The target was coenzyme PQQ synthesis protein D (PqqD) from Actinomycetes, possibly a single domain of it: MDAHALATTYRVPSNIAWIDGADFGMREELYLTALPSGQTVLLEDTGRLIWLVAMEGGEVLERVAEVVGLPLAAIESDVTRFLAEVTTRGLLAGSLTLPRSD

The starting binder was an antibody Fv: VH: QVHLVQSGAEVKEPGSSVTVSCKASGGSFRNSQISWVRQAPGQGLEWMGGITIVFDSTTSAQRFQGRVTFTADESTTTVYMDLSSLRSDDTAVYYCARGRPLGFGIVLDNLNIPLDSWGQGTLVTVSS VL: EIVMTQSPATLSLSSGERATLSCRASRSIGTALAWYQQKPGQAPRLLIYDASTRATGFSARFAGSGSGTEFTLTISSLQSEDSAIYYCQQTQESTPITFGQGTKVEIK

This is the structural model for those sequences.
Amino acid sequence: MDAHALATTYRVPSNIAWIDGADFGMREELYLTALPSGQTVLLEDTGRLIWLVAMEGGEVLERVAEVVGLPLAAIESDVTRFLAEVTTRGLLAGSLTLPRSD
Amino acid sequence: QVHLVQSGAEVKEPGSSVTVSCKASGGSFRNSQISWVRQAPGQGLEWMGGITIVFDSTTSAQRFQGRVTFTADESTTTVYMDLSSLRSDDTAVYYCARGRPLGFGIVLDNLNIPLDSWGQGTLVTVSS
Amino acid sequence: EIVMTQSPATLSLSSGERATLSCRASRSIGTALAWYQQKPGQAPRLLIYDASTRATGFSARFAGSGSGTEFTLTISSLQSEDSAIYYCQQTQESTPITFGQGTKVEIK
């Protein structure tokens, strides 16, 4: 395995439901609920963005940098901390994968 | 910085009610979690309950259920504690306190958080 | 309910001495523990959270440690402004949130 080629990919755990207020013309607030407990978390602003990008799969750091228009170095530490936090809370599940190539 | 400013001291008769206000400035009010903690003279800290404003969700400690209510007014960035059926052992200083926010716009629906900003306290005296 | 028990009730020491305050939880709380300092006539002030992380504005003389059920606050060189009551609080469960009964630190 080439450590420079490895990327963490993310998926939504099967027990997490979510609603993005933006899809209903409301505040850009992302509500996540763990089932069956019903524990609810709100993500907004940067947290909402990172979570949405991560659940789509692929290269999260590069994708976030592209969306916000900043260099990777400017966002890497903050995005990595956030992804660790939401993974620890069970709001995303991560695994190491090779980057996709065709 | 978040600042919490509470309403002034009150002297109340047994059986009456009191409302203590807590005005927040700085930070996001809607994403705030406000707890209420009281301290009787010479005694320790006692959690009463609180509110997570964005979810409009409240929790009360069991001993106050039925006689305490927490509400929020976003237009004035103010949280209220209403305590009814007052008795002499409700004489205490009542504090509002804001939970330490998580980074990145994360707001939890529970109140299990350290309290990093406190109001100045409101003395409520219930005559015996 | 998670019961928090502090010891000693009062700690009377000379300036410059090392103060050691203990806090015990009735169940494991990992590192979900905060310490507060309360001076006479003032609101409590967050001192330590996550068992060992010092809040802004407190000297490195204050150190928190512990995990599970046993926690310690240490003041490495006690100064007159450290005279206060110190409370621990578990941040594991919110039904209810519970505090220790306090340890009063006095300067002789």

Numbering runs sequentially along each chain rather than by an antibody scheme. The site centred on a target strand spanning Gln39 to Leu43. The heavy-chain CDR-H3 loop ran alongside it, making backbone hydrogen bonds and resting side chains against the target helix bearing Asp78, Phe82 and Arg89. CDR-H2 covered target Leu42, while CDR-H1 met the target's charged loop residues Arg27, Glu29 and Glu44.

All structures and effects described here were computed, not measured. Each round altered the reference, meaning the best design so far, and was compared with it.

Round 1 changed heavy-chain phenylalanine 104 to tryptophan and glycine 105 to lysine. Phe104 had leaned on target Asp78 and Phe82, and the two backbones had bonded to target Gly47 and Glu44, respectively. The variant scored far below the reference. It could not be placed reliably on the target, so its contacts were unknown, but the added bulk may have crowded this closely fitted segment.

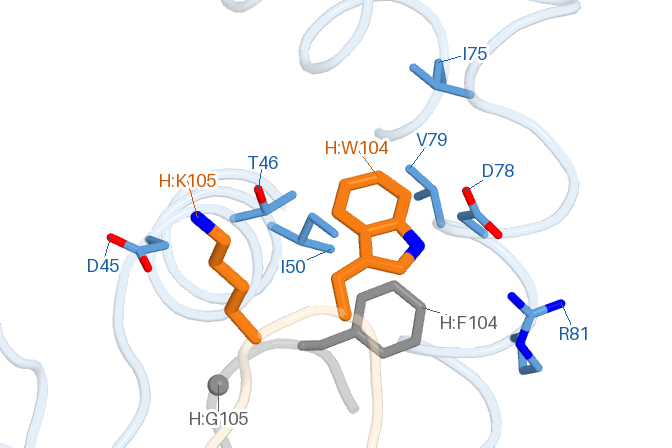
Heavy-chain phenylalanine 104 to tryptophan and glycine 105 to lysine near target Thr46 and Asp78, with old side chains gray, new ones orange and target residues blue. Throughout, dashed lines are the polar contacts of just the one model drawn; the description keeps to bonds found in a majority of the models.

Round 2 changed heavy-chain phenylalanine 55 to tyrosine and aspartate 109 to methionine. Phe55 had covered target Tyr31, Thr40, Val41 and Leu42, while Asp109 had touched Thr40 and paired with its backbone. The predicted effect was negative, and no dependable pose emerged. A hydroxyl may have suited the largely nonpolar patch poorly, or the loop may have needed its aspartate.

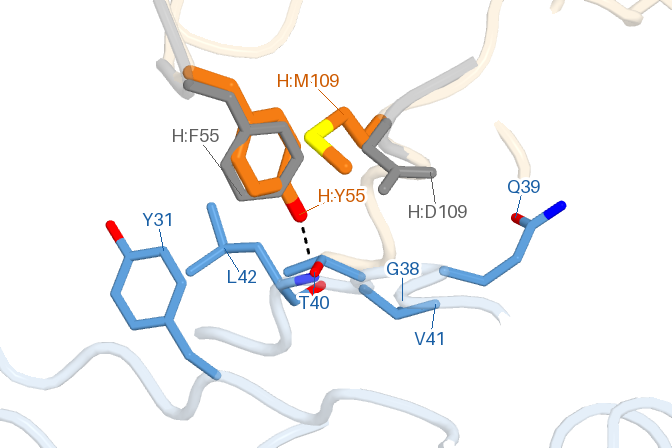
Heavy-chain phenylalanine 55 to tyrosine and aspartate 109 to methionine, with target Tyr31, Thr40 and Leu42.

Round 3 changed heavy-chain arginine 30 to lysine and aspartate 109 to glutamate. Arg30 had formed a salt bridge with target Glu29 and lain against the like-charged Arg27; Asp109 had held target Thr40. The pair was predicted to diminish binding sharply, leaving the placement uncertain. Both charges were preserved, which suggested that side-chain length or shape mattered.

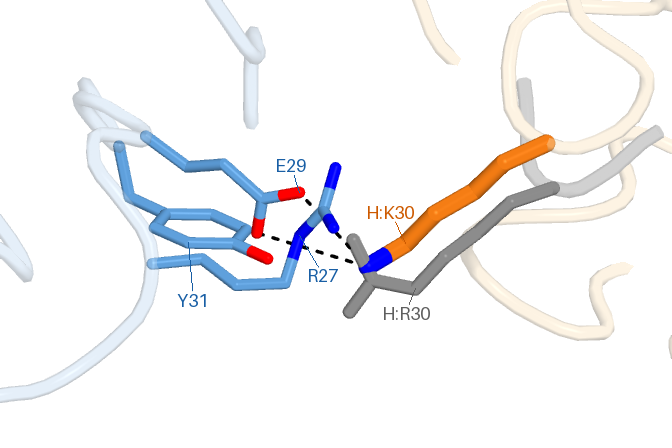
Heavy-chain arginine 30 to lysine beside target Arg27, Glu29 and Tyr31.

Round 4 changed heavy-chain leucine 102 to arginine and phenylalanine 104 to valine. Leu102 had only grazed target Arg89, whereas Phe104 had sat against target Asp78 and Phe82. The design scored far below the reference. Without a trustworthy structure, repulsion from Arg89 and loss of the ring's packing both remained plausible causes.

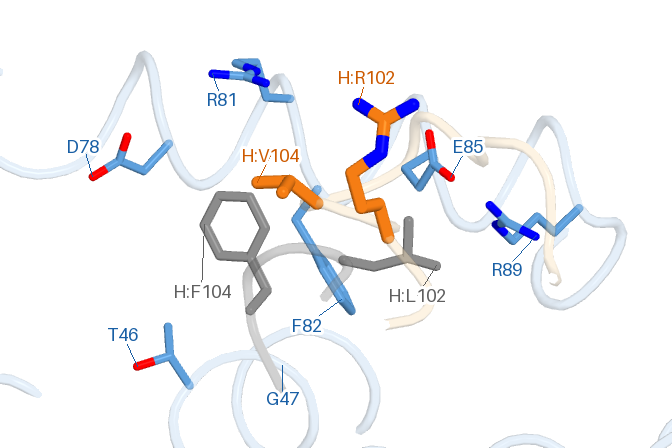
Heavy-chain leucine 102 to arginine and phenylalanine 104 to valine, laid onto the reference pose near target Asp78, Phe82 and Arg89.

Round 5 changed heavy-chain phenylalanine 55 to histidine and aspartate 109 to glutamate. Both original residues had touched target Thr40, with Phe55 also spanning the surrounding patch. The predicted effect was strongly negative. The new contacts could not be established, though a polar ring may have been a poor partner for target Val41 and Leu42.

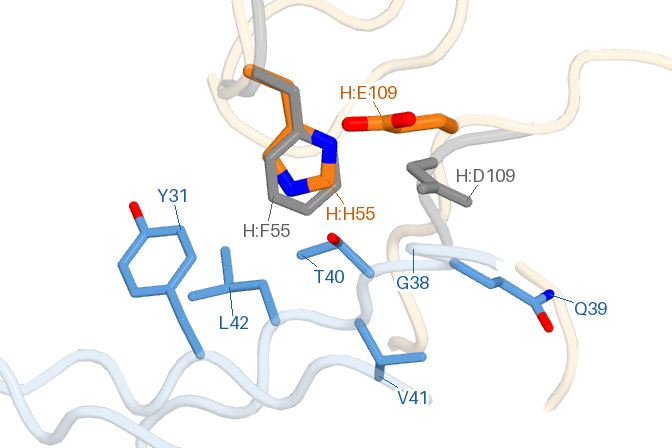
Heavy-chain phenylalanine 55 to histidine and aspartate 109 to glutamate, overlaid on the reference pose by target Tyr31, Thr40 and Leu42.

Round 6 changed heavy-chain isoleucine 106 to lysine and aspartate 109 to glycine. Ile106 had nestled against target Leu43 and Phe82, and Asp109 against Thr40. The changes were predicted to diminish binding greatly, and no clear pose was found. A charge between hydrophobic residues was probably costly, and glycine may have loosened the loop.

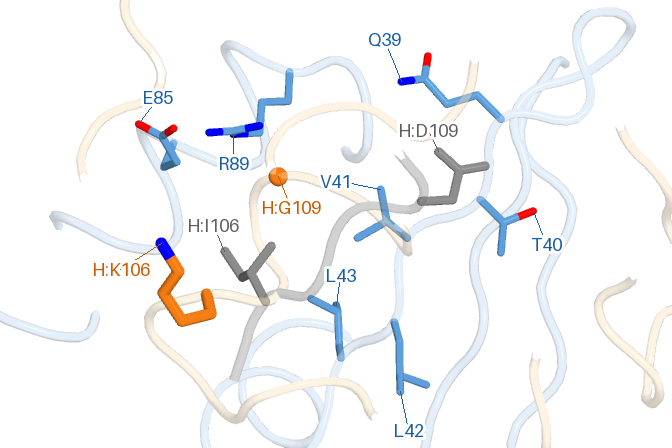
Heavy-chain isoleucine 106 to lysine and aspartate 109 to glycine, with target Thr40, Leu43 and Glu85.

Round 7 changed heavy-chain valine 107 to leucine and aspartate 109 to glycine. These residues had touched target Leu42 and Thr40, respectively, and bonded to their backbones. The variant scored far below the reference and had no reliable placement. Valine favors an extended backbone more than leucine does, and glycine is flexible, so strand pairing may have suffered.

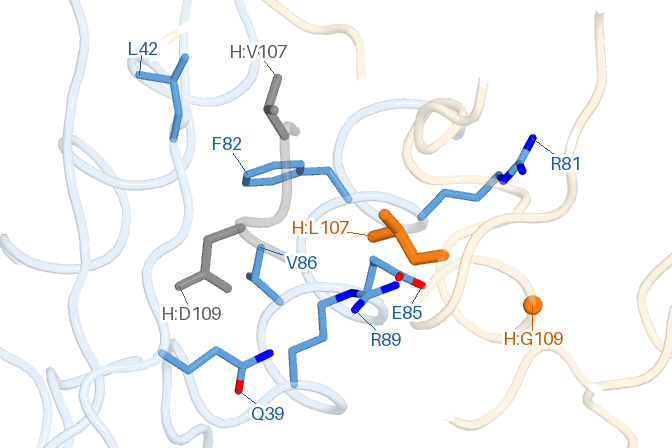
Heavy-chain valine 107 to leucine and aspartate 109 to glycine, laid onto the reference pose with target Gln39, Leu42 and Phe82.

Round 8 changed heavy-chain glycine 105 to isoleucine and leucine 108 to glycine. Gly105 had bonded to the backbone of target Glu44, and Leu108 had contacted target Val41 and Arg89. The predicted effect was large and negative. The pose was unresolved, but the pair may have added bulk where space was tight while removing useful packing.

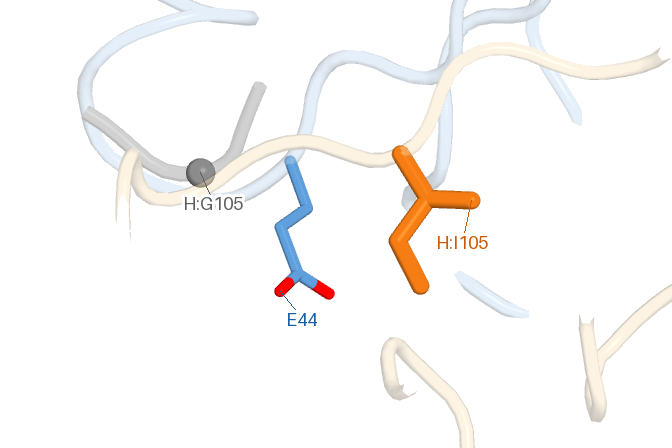
Heavy-chain glycine 105 to isoleucine, overlaid on the reference pose beside target Glu44.

Round 9 changed heavy-chain phenylalanine 55 to tyrosine and glycine 105 to aspartate. Phe55 had covered the patch around target Leu42, and Gly105 had paired with target Glu44. The design scored far below the reference, with no credible pose. The drop exceeded that of round 2, which shared the tyrosine, hinting that aspartate was unwelcome near the acidic Glu44.

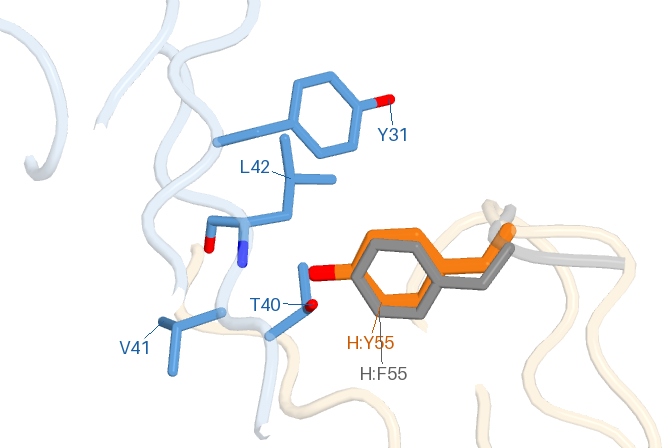
Heavy-chain phenylalanine 55 to tyrosine among target Tyr31, Thr40, Val41 and Leu42.

Round 10 changed heavy-chain arginine 30 to tryptophan and phenylalanine 104 to tyrosine. Arg30 had met target Arg27 and Glu29, and Phe104 target Asp78 and Phe82. The combination was predicted to diminish binding markedly. Its geometry was uncertain, but tryptophan could not preserve the salt bridge to Glu29, one possible cause.

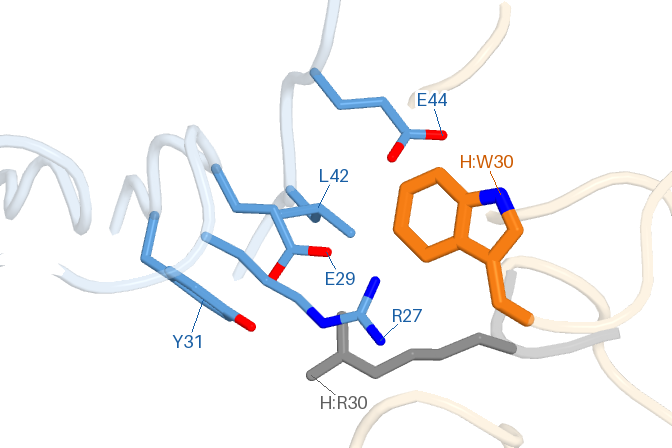
Heavy-chain arginine 30 to tryptophan, laid onto the reference pose near target Arg27, Glu29 and Tyr31.

Round 11 changed heavy-chain asparagine 31 to glycine and glycine 105 to aspartate. Both had made hydrogen bonds to target Glu44. The predicted effect was strongly negative, and the contacts could not be assigned. The pair may have deprived Glu44 of a partner while setting a like charge beside it.

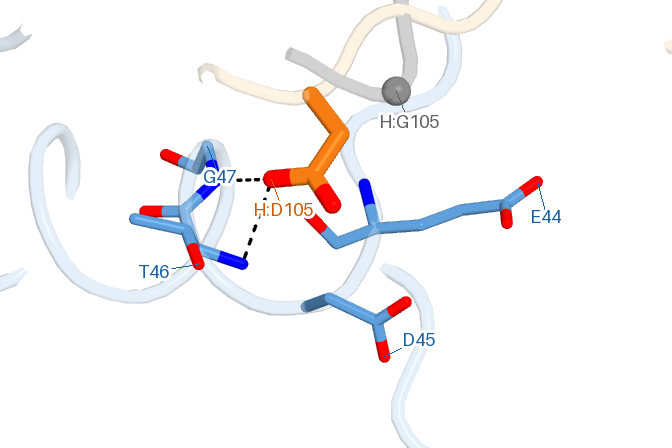
Heavy-chain glycine 105 to aspartate alongside target Glu44 through Gly47.

Round 12 changed heavy-chain phenylalanine 104 to histidine and leucine 108 to valine. In the reference, still the starting design, Phe104 had touched target Asp78 and Phe82, and Leu108 target Val41 and Arg89. The pair was predicted to boost binding, and the variant became the reference. His104 kept the old packing and the backbone bond to target Gly47, adding contact with Thr46 and a hydrogen bond to Asp78. Val108 retained leucine's partners. A compact polar ring plausibly suited this partly acidic spot, although neither change was tested alone.

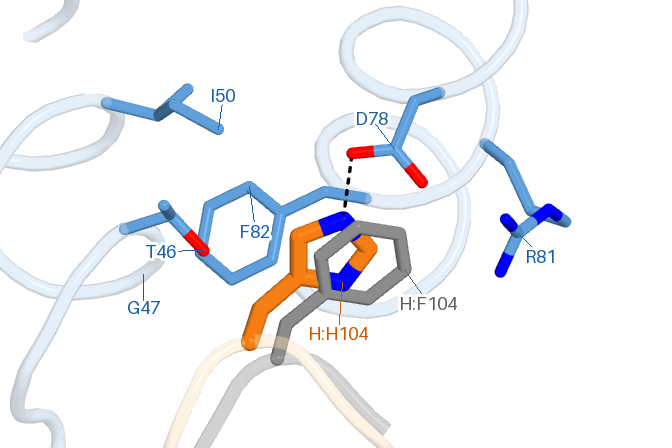
Heavy-chain phenylalanine 104 to histidine among target Thr46, Gly47, Asp78 and Phe82.

Round 13 changed heavy-chain valine 107 to alanine and aspartate 109 to glutamate. Their backbones had paired with target Leu42 and Thr40, and Val107 had also pressed against Leu42. The variant scored far below the new reference and could not be positioned with confidence. Alanine probably offered less packing and weaker support for a strand, though glutamate may have contributed too.

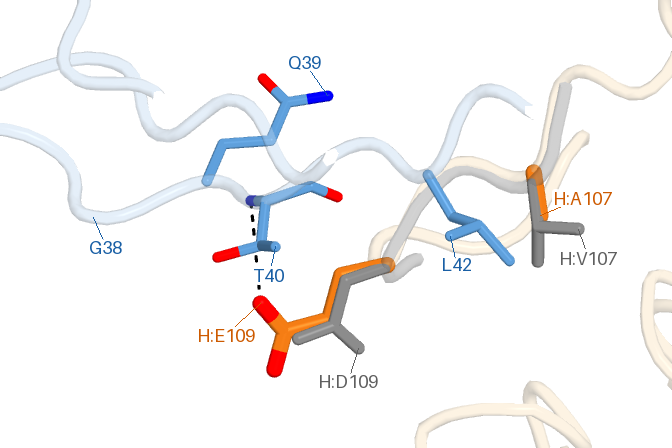
Heavy-chain valine 107 to alanine and aspartate 109 to glutamate, with target Gln39, Thr40 and Leu42.

Round 14 changed heavy-chain asparagine 31 to tyrosine and phenylalanine 55 to leucine. Asn31 had bonded to target Glu44, and Phe55 had covered target Tyr31, Thr40, Val41 and Leu42. The predicted effect was positive, and both changes joined the reference. Heavy-chain Tyr31 made a hydrogen bond to target Glu29 and lay across Glu29, Leu42 and Glu44, while Leu55 kept the old contacts except Val41. Elsewhere, heavy-chain Ile106 gained contact with target Glu85, Arg30 lost a hydrogen bond to target Tyr31, and Val108 eased away from target Val41. Tyrosine's broader reach may have helped while leucine kept the patch covered, but their contributions could not be separated.

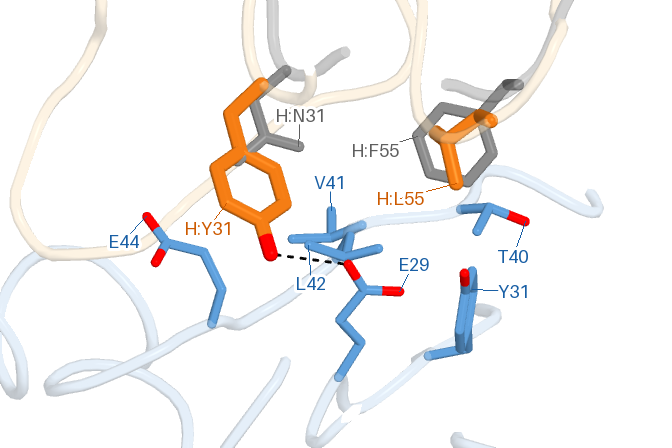
Heavy-chain asparagine 31 to tyrosine and phenylalanine 55 to leucine, with target Glu29, Tyr31, Leu42 and Glu44.

Round 15 changed heavy-chain arginine 30 to lysine and glycine 105 to serine. Arg30 had supplied the salt bridge to target Glu29, and Gly105 the backbone bond to target Glu44. The pair was predicted to diminish binding severely, with no dependable structure. Even serine may have been too large, or lysine may have failed to replace arginine's flat charged group.

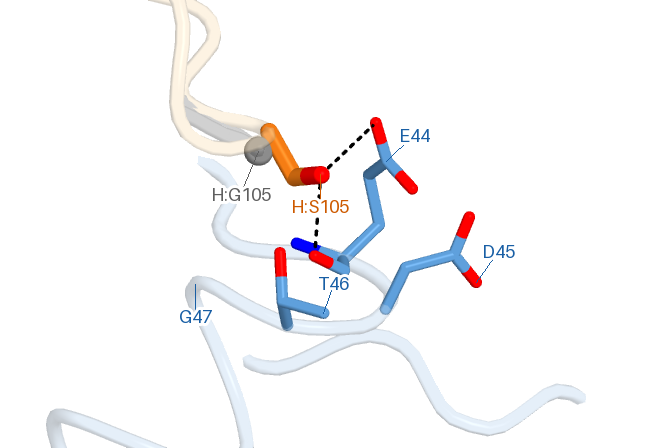
Heavy-chain glycine 105 to serine beside target Glu44 through Gly47.

Round 16 changed heavy-chain tyrosine 31 to valine and leucine 55 to lysine. The tyrosine had spanned target Glu29, Leu42 and Glu44, and the leucine target Tyr31, Thr40 and Leu42. The design scored far below the reference, and its pose was doubtful. Valine lacked the hydroxyl that had reached Glu29, and lysine probably fitted the nonpolar patch badly.

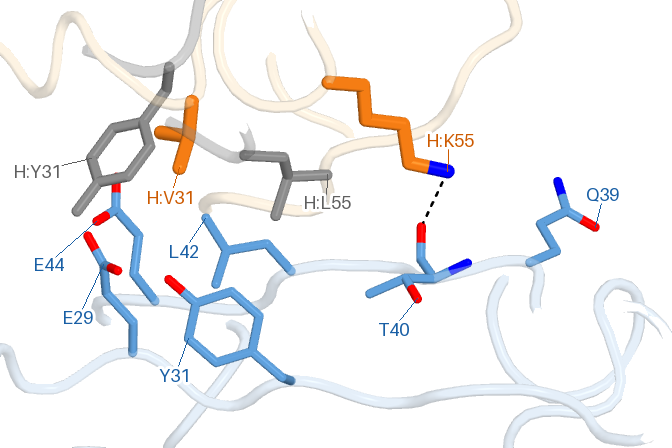
Heavy-chain tyrosine 31 to valine and leucine 55 to lysine near target Glu29, Tyr31, Leu42 and Glu44.

Round 17 changed heavy-chain tyrosine 31 to histidine and valine 108 to tryptophan. The tyrosine had contacted target Glu29, Leu42 and Glu44, while Val108 had merely brushed target Thr40, Val41 and Arg89. The predicted effect was negative. His31 bonded to target Glu29 and Glu44, Trp108 rested on target Val41, Arg89 and Leu91, and heavy-chain His104 regained a bond to target Asp78 that the reference lacked. However, heavy-chain positions 31 and 55 both lost their packing against target Leu42, and Ile106 lost target Glu85. Uncovering Leu42 may have outweighed the gains, though the contacts did not settle this.

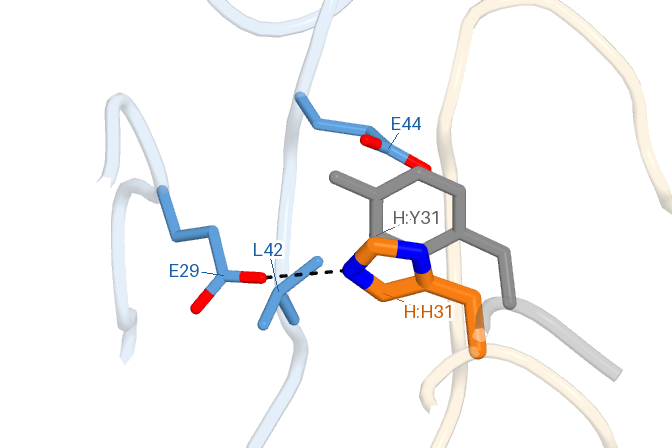
Heavy-chain tyrosine 31 to histidine with target Glu29, Leu42 and Glu44.

The best design was that of round 14, carrying heavy-chain Tyr31, Leu55, His104 and Val108. It scored far above the start, with a moderately confident predicted interface: VH: QVHLVQSGAEVKEPGSSVTVSCKASGGSFRYSQISWVRQAPGQGLEWMGGITIVLDSTTSAQRFQGRVTFTADESTTTVYMDLSSLRSDDTAVYYCARGRPLGHGIVVDNLNIPLDSWGQGTLVTVSS VL: EIVMTQSPATLSLSSGERATLSCRASRSIGTALAWYQQKPGQAPRLLIYDASTRATGFSARFAGSGSGTEFTLTISSLQSEDSAIYYCQQTQESTPITFGQGTKVEIK

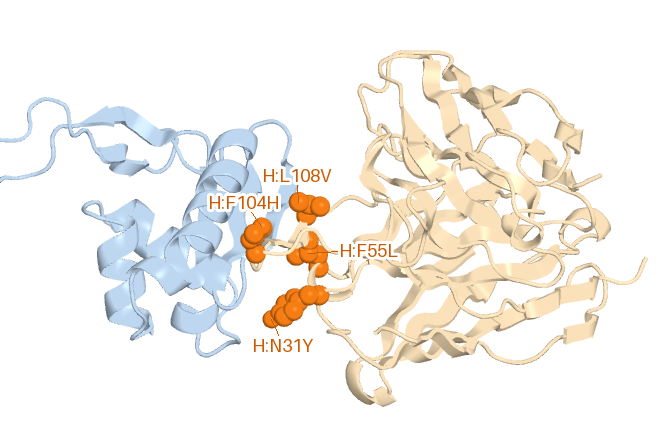
The whole final complex, with the target pale blue, the binder pale orange and side chains that differ from the start as orange spheres.

The predictions favored a binder whose CDR-H3 followed the target backbone through heavy-chain Gly105, Val107 and Asp109, with hydrophobic Ile106 against target Leu43 and Phe82. Around target Leu42 they favored nonpolar heavy-chain Val54 and Leu55, together with a tyrosine at 31 that joined Arg30 in engaging target Glu29. Histidine at heavy-chain 104 and valine at 108 were favored as a pair, although in the best design His104 simply rested on target Arg81 and Phe82, so its Asp78 bond appeared dispensable.

Because changes always came in pairs, the warnings remained inferences. On the heavy chain, the predictions argued against adding a side chain at 105, placing a charge at 106 or a polar group at 55, choosing glycine or tryptophan at 108, and replacing Arg30, Val107 or Asp109 even conservatively.